Mutating a minibinder against a Clostridium heavy metal transport/detoxification protein

The target is a heavy metal transport/detoxification protein from Clostridium, or possibly one domain of it.

Target sequence: MKKKLTIDGMSCMHCVNRVYHALMNISEVTSVDIDLKTQIAFLESNKTIDDDIIKSAISNVGYKVTEIEKIYV

Starting binder: MKLIDEEKFPVKSLEEVRRRFREFARLFEENGYRLLISRSIVDEEYIMYSASFKLKNSNRYIWLMGVYDKEGKGEVVVDFWEK

Co-folded model of the target and the binder:
């Protein structure tokens, strides 16, 4: 499973680091790749993850997911 | 997860970032934290080191970051979390 996350408030490298570890702390997540300039994170997992789990993980570290898009590869 | 504390340390060079990052990582492992994830990013604009640690038999985490940019600005940041 691969998802594209648009994350509001991610304006610095410290912010990117918090988002990275928050998402990697979700047990089914296998890979996270973040582009600070576009405020987009790409998330890969070996099982489907509820979007609310992703949103909650990001909000707990001070940011907001504004869009989640499933990517078919 | 709830942020318990955050410490930021400005640094003057890439070598200081590397030194402080390694010193903190060693300190955490000596104090019962287990390394979960580490990585580095080399970019045109900056170099970043990152690691996550978990305290044995607890829900406490440390997220460690070191960054140094092309303009000579750098810092090491330690975030303490509890789940």
């Amino acid at each position: 499973m691969k998802k594209k996350l648009t994350i509001d408030g991610m304006s610095c490298m410290h912010c990117v680091n918090r988002v990275y570890h928050a998402l990697m702390n979700i047990s089914e997540v296998t890979s996270v790749d973040i582009d600070l300039k576009t405020q987009i994170a790409f998330l890969e997992s070996n099982k489907t993850i509820d979007d609310d789990i992703i949103k909650s993980a990001i909000s707990n570290v001070g940011y907001k997911v504004t869009e989640i898009e499933k990517i078919y590869v | 997860m709830k942020l318990i504390d955050e410490e930021k340390f400005p640094v003057k060079s890439l070598e200081e970032v590397r030194r402080r990052f390694r010193e903190f990582a060693r300190l955490f492992e000596e104090n019962g934290y287990r390394l979960l994830i580490s990585r580095s990013i080399v970019d045109e604009e900056y170099i970043m080191y990152s690691a996550s640690f978990k305290l044995k038999n607890s829900n406490r985490y440390i997220w460690l970051m070191g960054v140094y940019d092309k303009e000579g600005k750098g810092e090491v940041v330690v975030d303490f979390w509890e789940k």

The structures and binding effects described here may be plausible, but all are computed and none is measured.

1. The starting binder is the first template, and it receives M1R+D79S. Its loop residue Met1 grazes target Asn25 and Asn60, while Asp79, on strand 5, hydrogen-bonds to target His14 and forms a salt bridge with target Arg18. The result is a large predicted loss, and the variant cannot be placed reliably on the target. Serine cannot supply the negative charge for that bridge, a likely cause, although the two mutations are not separated.

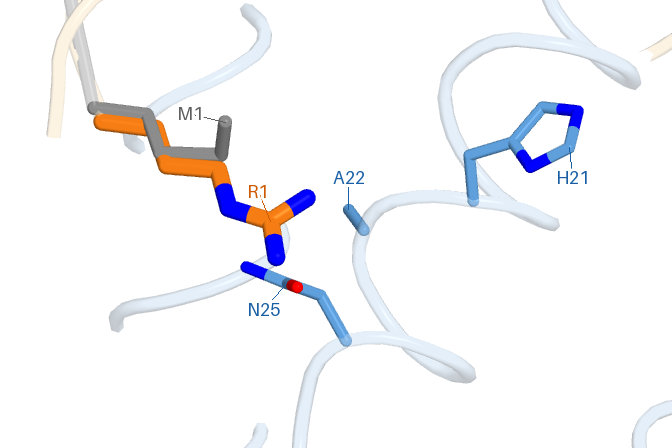
M1R overlaid on the template's pose near target His21, Ala22 and Asn25, with the old side chain gray, the new one orange and target residues blue. Throughout, dashed lines are the polar contacts of just the one model drawn; some don't hold up in repeat predictions, and the text doesn't count them.

2. E6V+M65F changes binder strands 1 and 4. Glu6 lies against target His14, hydrogen-bonds to it and pairs with target Arg18; Met65 rests on target Met13, His14 and Asn17. Predicted affinity increases, and this variant becomes the template. Phe65 keeps the same partners, Val6 only brushes target Arg18, and binder Met48 and Val67 lose their hold on target Met13. A rigid aromatic ring may cover this patch better than flexible methionine, but either mutation could account for the gain.

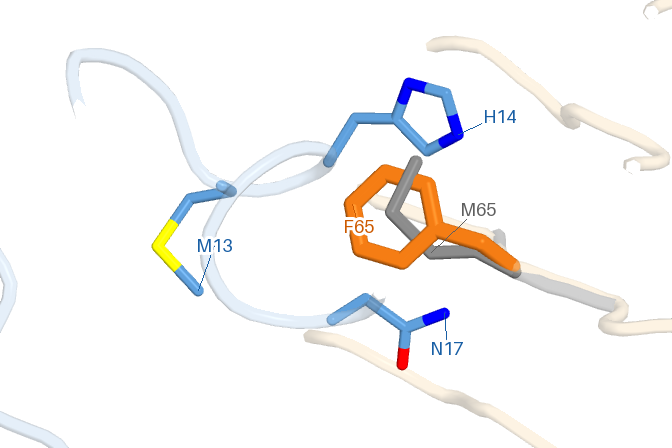
M65F beside target Met13, His14 and Asn17.

3. W63E+F65L replaces two aromatic residues on binder strand 4. Trp63 spans target Arg18, His21, Ala22 and Val61, and Phe65 covers target Met13, His14 and Asn17. The variant comes out far behind in the prediction, with no dependable binding arrangement. Shrinking both side chains while putting a charge near nonpolar target residues probably disrupts the middle of the interface.

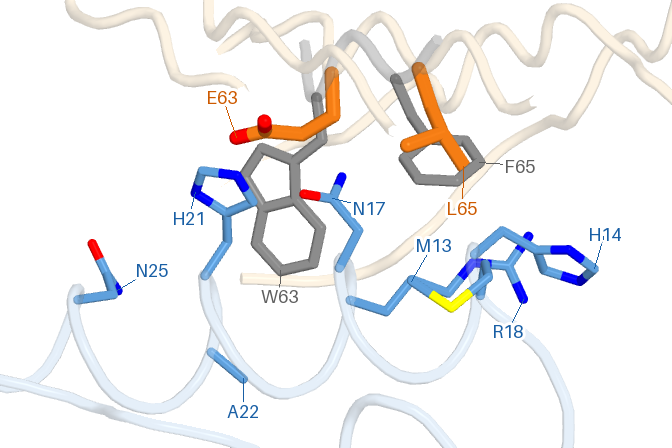
W63E+F65L with target Met13, His14, Asn17, Arg18, His21, Ala22 and Asn25.

4. W63I alone swaps the binder tryptophan that meets target Arg18, His21, Ala22 and Val61 for a smaller nonpolar residue. Predicted affinity decreases. Ile63 reaches only target His21, to which binder Ser52 gains a hydrogen bond. In this template, isoleucine seems to leave too much of the tryptophan's footprint uncovered.

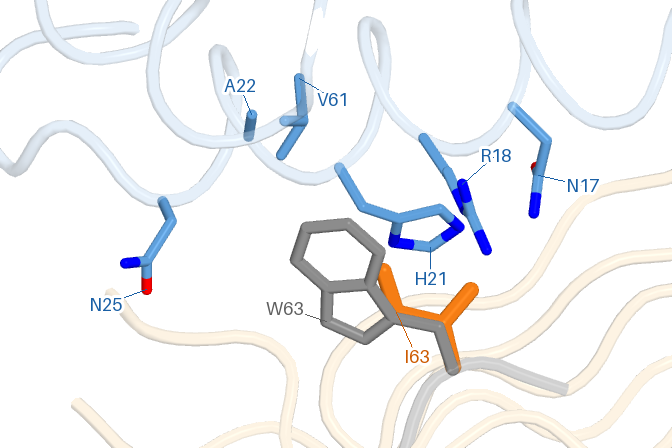
W63I among target Asn17, Arg18, His21, Ala22, Asn25 and Val61.

5. L3A+D79E shortens binder Leu3, which skims target Arg18 from strand 1, and lengthens Asp79, the partner of target His14 and Arg18. This gives a predicted loss. Ala3 has no lasting contact, whereas Glu79 keeps the hydrogen bond and salt bridge and leans against both target residues. The contacts do not explain the loss; glutamate's extra flexibility or the missing leucine may contribute.

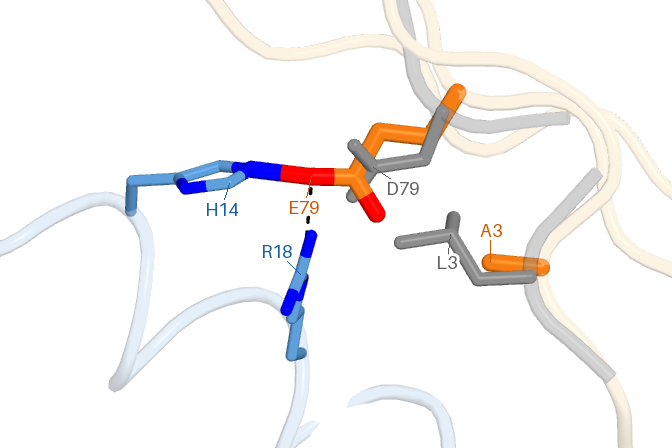
L3A+D79E near target His14 and Arg18.

6. V6Q puts a polar amide on binder strand 1, where Val6 makes only glancing contact with target Arg18. The variant falls behind the template in the prediction. Gln6 brushes target His14 and Arg18 without forming a hydrogen bond. It may pay the cost of shedding water for little return, and valine also generally suits a β-strand better.

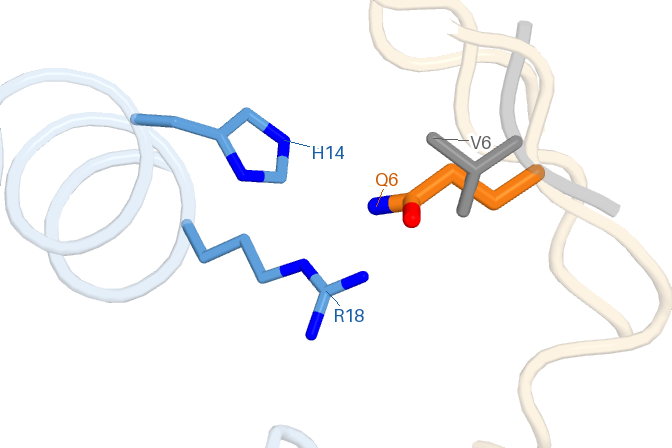
V6Q beside target His14 and Arg18.

7. S52H enlarges binder Ser52, which sits on strand 3 against target His21. Predicted affinity drops sharply, and the variant's position on the target becomes uncertain. A space that accommodates serine is probably too tight for a histidine ring, although there are no trustworthy new contacts to confirm a clash.

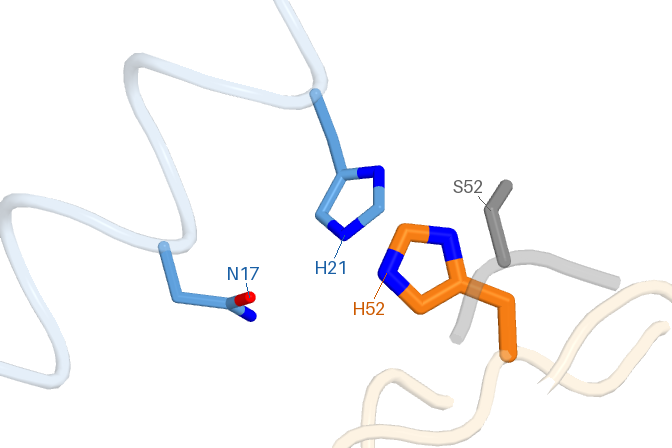
S52H with target Asn17 and His21.

8. I37N+W63T makes two binder positions polar. Ile37, on strand 2, touches target His21 and Met24, while Trp63 covers target Arg18, His21, Ala22 and Val61. A large predicted loss follows, and no convincing complex emerges. The likely cause is the removal of hydrophobic surface around target His21, though each mutation's share is unknown.

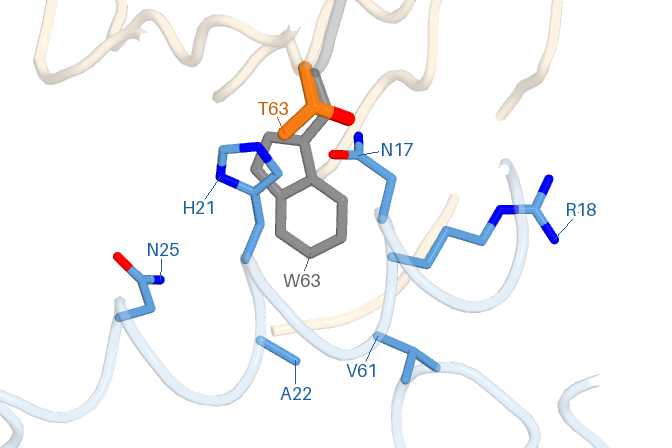
W63T among target Asn17, Arg18, His21, Ala22, Asn25 and Val61.

9. I37F+D79E enlarges binder Ile37, next to target His21 and Met24, and Asp79, paired with target His14 and Arg18. The variant comes out behind in the prediction. Phe37 adds target Tyr20 to its partners, and Glu79 retains both polar interactions. Binder Met48 and Val67 regain target Met13, and binder Met1 makes a backbone hydrogen bond with target Asn60. However, binder Ser52 loses target His21 and binder Trp81 loses target Arg18. Both variants carrying D79E trail the template, which casts suspicion on glutamate without isolating it.

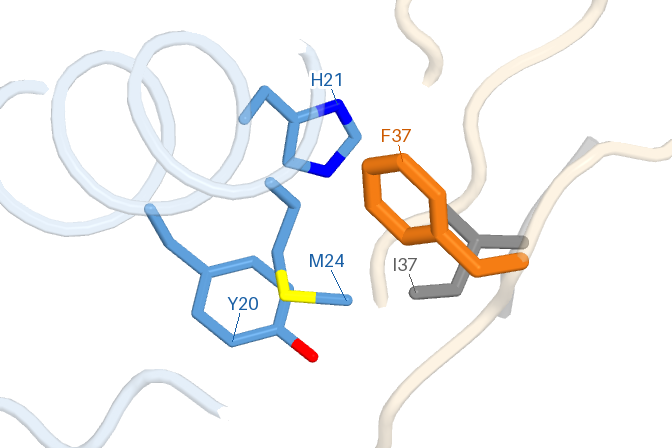
I37F beside target Tyr20, His21 and Met24.

10. D79H exchanges the binder carboxylate that engages target His14 and Arg18 for a mostly neutral ring. The predicted loss is large. His79 loses both the hydrogen bond and the salt bridge and merely grazes target Arg18. The binder shifts, making new contacts with target Val16, Asn17 and Asn60, while its Tyr46, Ser50 and Ser52 give up existing ones. This single mutation suggests that the aspartate helps hold the whole sheet in position.

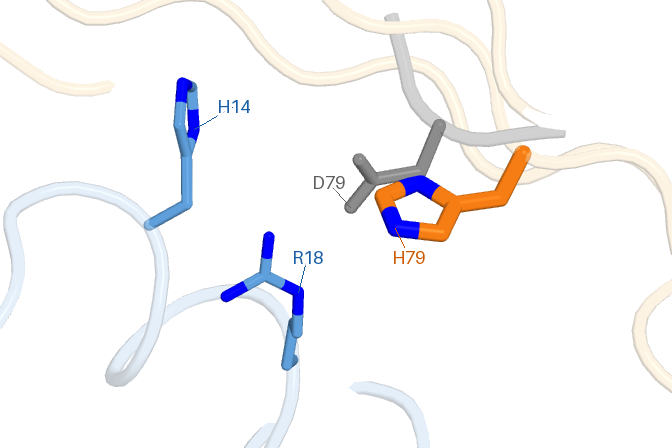
D79H near target His14 and Arg18.

11. A51Y places a large ring on binder strand 3, where Ala51 has marginal contact with target His21. The prediction is essentially unchanged, and the template stays. Tyr51 engages that histidine no more than alanine does. Side chains alternate sides along a strand, so a residue between the target-facing binder Ser50 and Ser52 probably points away.

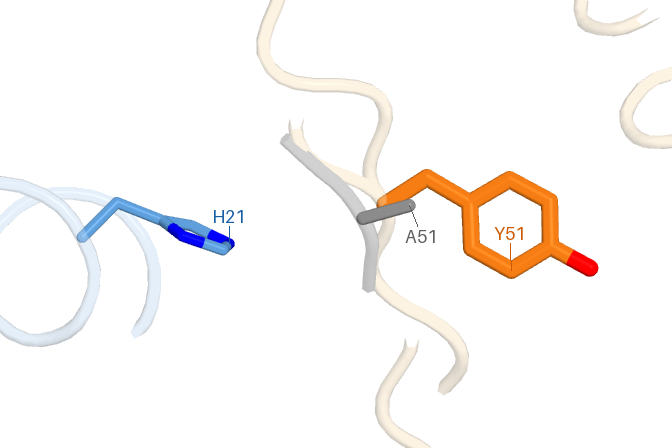
A51Y with target His21.

12. V67I adds one carbon to binder Val67 on strand 4, which has no persistent target contact in the current template. There is a predicted gain, and the mutation is carried forward. Ile67 settles against target Met13, restoring a contact this position lost in variant 2. The extra reach plausibly closes a small hydrophobic gap while preserving the β-branched shape that suits a strand.

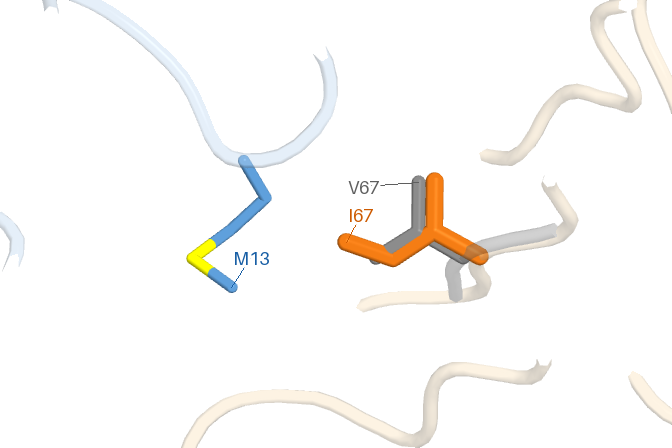
V67I beside target Met13.

13. W63I+F80Y again replaces the binder tryptophan lying across target Arg18, His21, Ala22 and Val61, and adds a hydroxyl to Phe80, a strand 5 residue with no regular target partner. Predicted affinity decreases greatly. Ile63 retains only target Arg18 and His21, although binder Ile37 and Ser52 gain interactions with that histidine. Tyr80 stays out of the interface. Reduced coverage probably contributes, and the hydroxyl might disturb the binder's own core, something the target contacts cannot show.

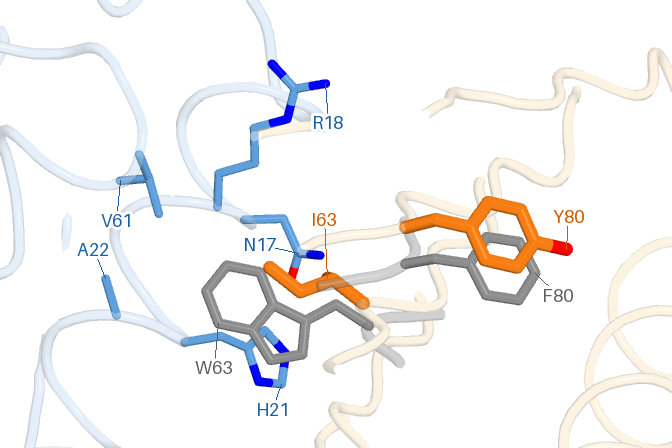
W63I+F80Y with target Asn17, Arg18, His21, Ala22 and Val61.

14. R39F+W81L alters binder Arg39, which lies against target Tyr20 from strand 2, and Trp81, which meets target Arg18 and Val61 from strand 5. The variant comes out ahead in the prediction and becomes the template. Phe39 stays on target Tyr20, while Leu81 only skims target Val61. Binder Met1, Ile37 and Asp79 gain close contacts with target Asn25, His21 and Arg18, respectively. Pairing two aromatic rings may help, or the smaller leucine may let its neighbours settle closer; neither mutation is tested alone.

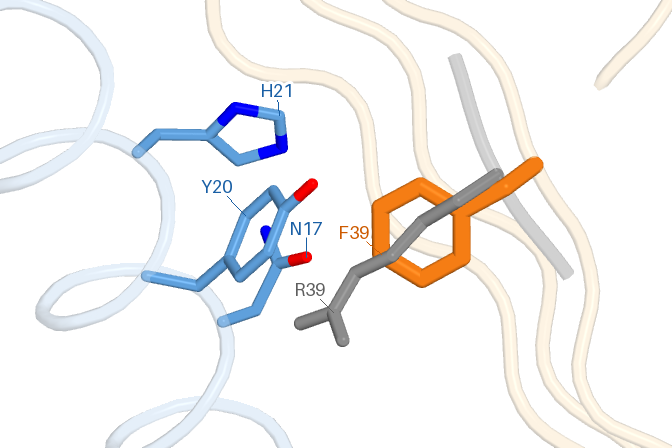
R39F near target Asn17, Tyr20 and His21.

15. V11A+W63I trims binder Val11, a loop residue without sustained target contact, and Trp63, which still spans target Arg18, His21, Ala22 and Val61. The variant is about level in the prediction and is not kept. Ile63 holds target Arg18 and His21. Binder Met1 now reaches target Ala22, binder Ile37 reaches target Tyr20, and the backbones of binder Leu3 and target Asn60 form a hydrogen bond, though binder Asp79 sits less snugly on target Arg18. These additions may offset the missing ring, so the need for tryptophan appears to depend on its surroundings.

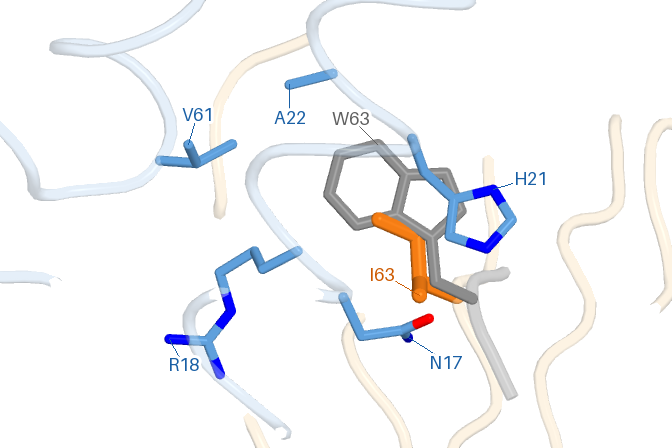
W63I among target Asn17, Arg18, His21, Ala22 and Val61.

16. A51S adds a hydroxyl to binder Ala51, which scarcely reaches target His21. Predicted affinity holds roughly steady, and alanine is retained. Ser51 makes the same faint contact. With tyrosine and serine both tolerated, this position seems to contribute little to recognition.

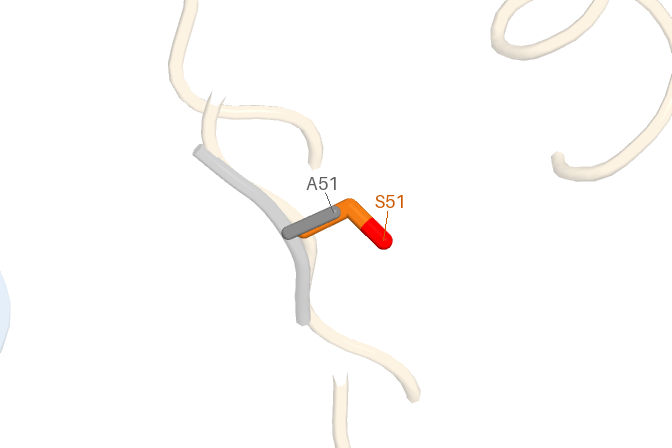
A51S, with no target residue close enough to be drawn.

17. M1I introduces a branched side chain at the binder's first residue, where Met1 now rests on target Asn25. The outcome is a predicted loss. Ile1 makes only light contact with target Asn25, Asn60 and Val61, and binder Ile37 loses target Met24. Methionine's longer, unbranched chain may fit this edge of the interface more easily.

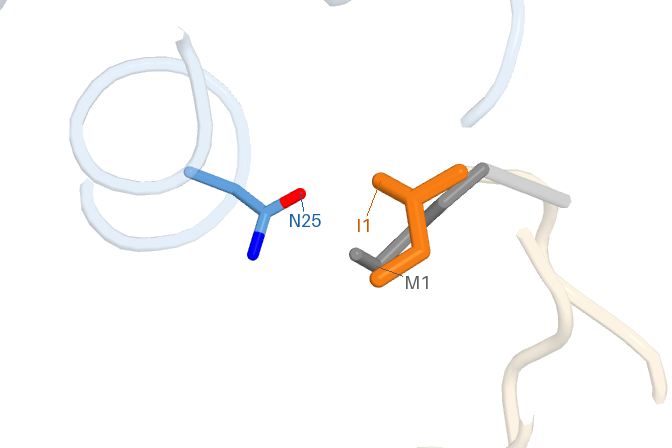
M1I beside target Asn25.

18. Y68F+K83R makes two conservative mutations in the binder. Tyr68, on strand 4, has no stable target contact, and the loop residue Lys83 hydrogen-bonds to target Asn25. The prediction shows no appreciable change, so neither is adopted. Phe68 remains outside the interface and Arg83 keeps the hydrogen bond, suggesting that either long, basic side chain can serve as the donor.

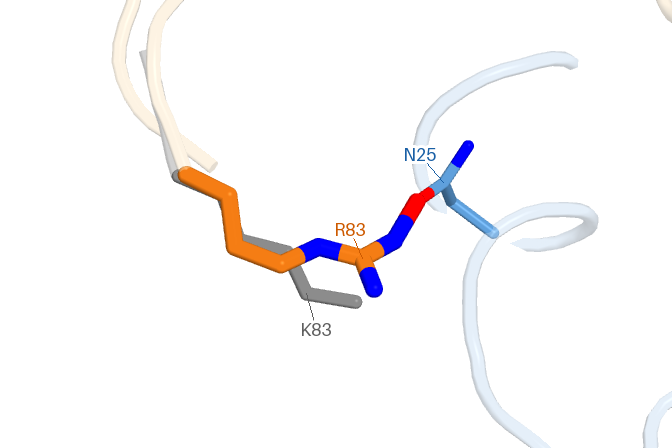
K83R beside target Asn25.

The best design overall is variant 14, which carries E6V+R39F+M65F+V67I+W81L. It comes out far ahead of the starting binder in the prediction, and its interface is modelled with confidence.

Final binder: MKLIDVEKFPVKSLEEVRRRFREFARLFEENGYRLLISFSIVDEEYIMYSASFKLKNSNRYIWLFGIYDKEGKGEVVVDFLEK

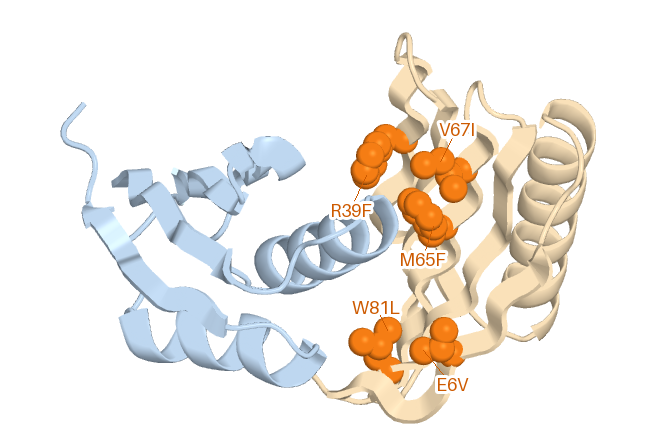
The whole final complex, with the target pale blue, the binder pale orange and side chains that differ from the start as orange spheres.

Against this target, the predictions favor a β-sheet that lays hydrophobic side chains across the target's helices around a short acidic anchor. That anchor is binder Asp79, which engages target His14 and Arg18. Broad aromatic side chains suit the centre, with binder Trp63 over target Arg18, His21, Ala22 and Val61, and binder Phe65 over target Met13, His14 and Asn17.

Around them, binder Ile67 and Tyr46 meet target Met13, binder Val77 meets target His14, binder Ile37 covers target His21 and Met24, and binder Phe39 pairs with target Tyr20. The support for both phenylalanines comes from double mutations. Small polar residues appear to fit beside target Asn17 and His21, where binder Ser50 hydrogen-bonds to both and binder Ser52 tucks against the histidine. At target Asn25, the predictions favor a flexible methionine at binder position 1 and accept lysine or arginine at 83.

The changes to avoid in the binder, by these predictions, are removing the charge at 79 (and possibly lengthening that side chain), adding bulk at 52, placing glutamine at 6 or isoleucine at 1, and making the patch at 37 and 63 polar. Even a smaller nonpolar residue at 63 does no better than break even.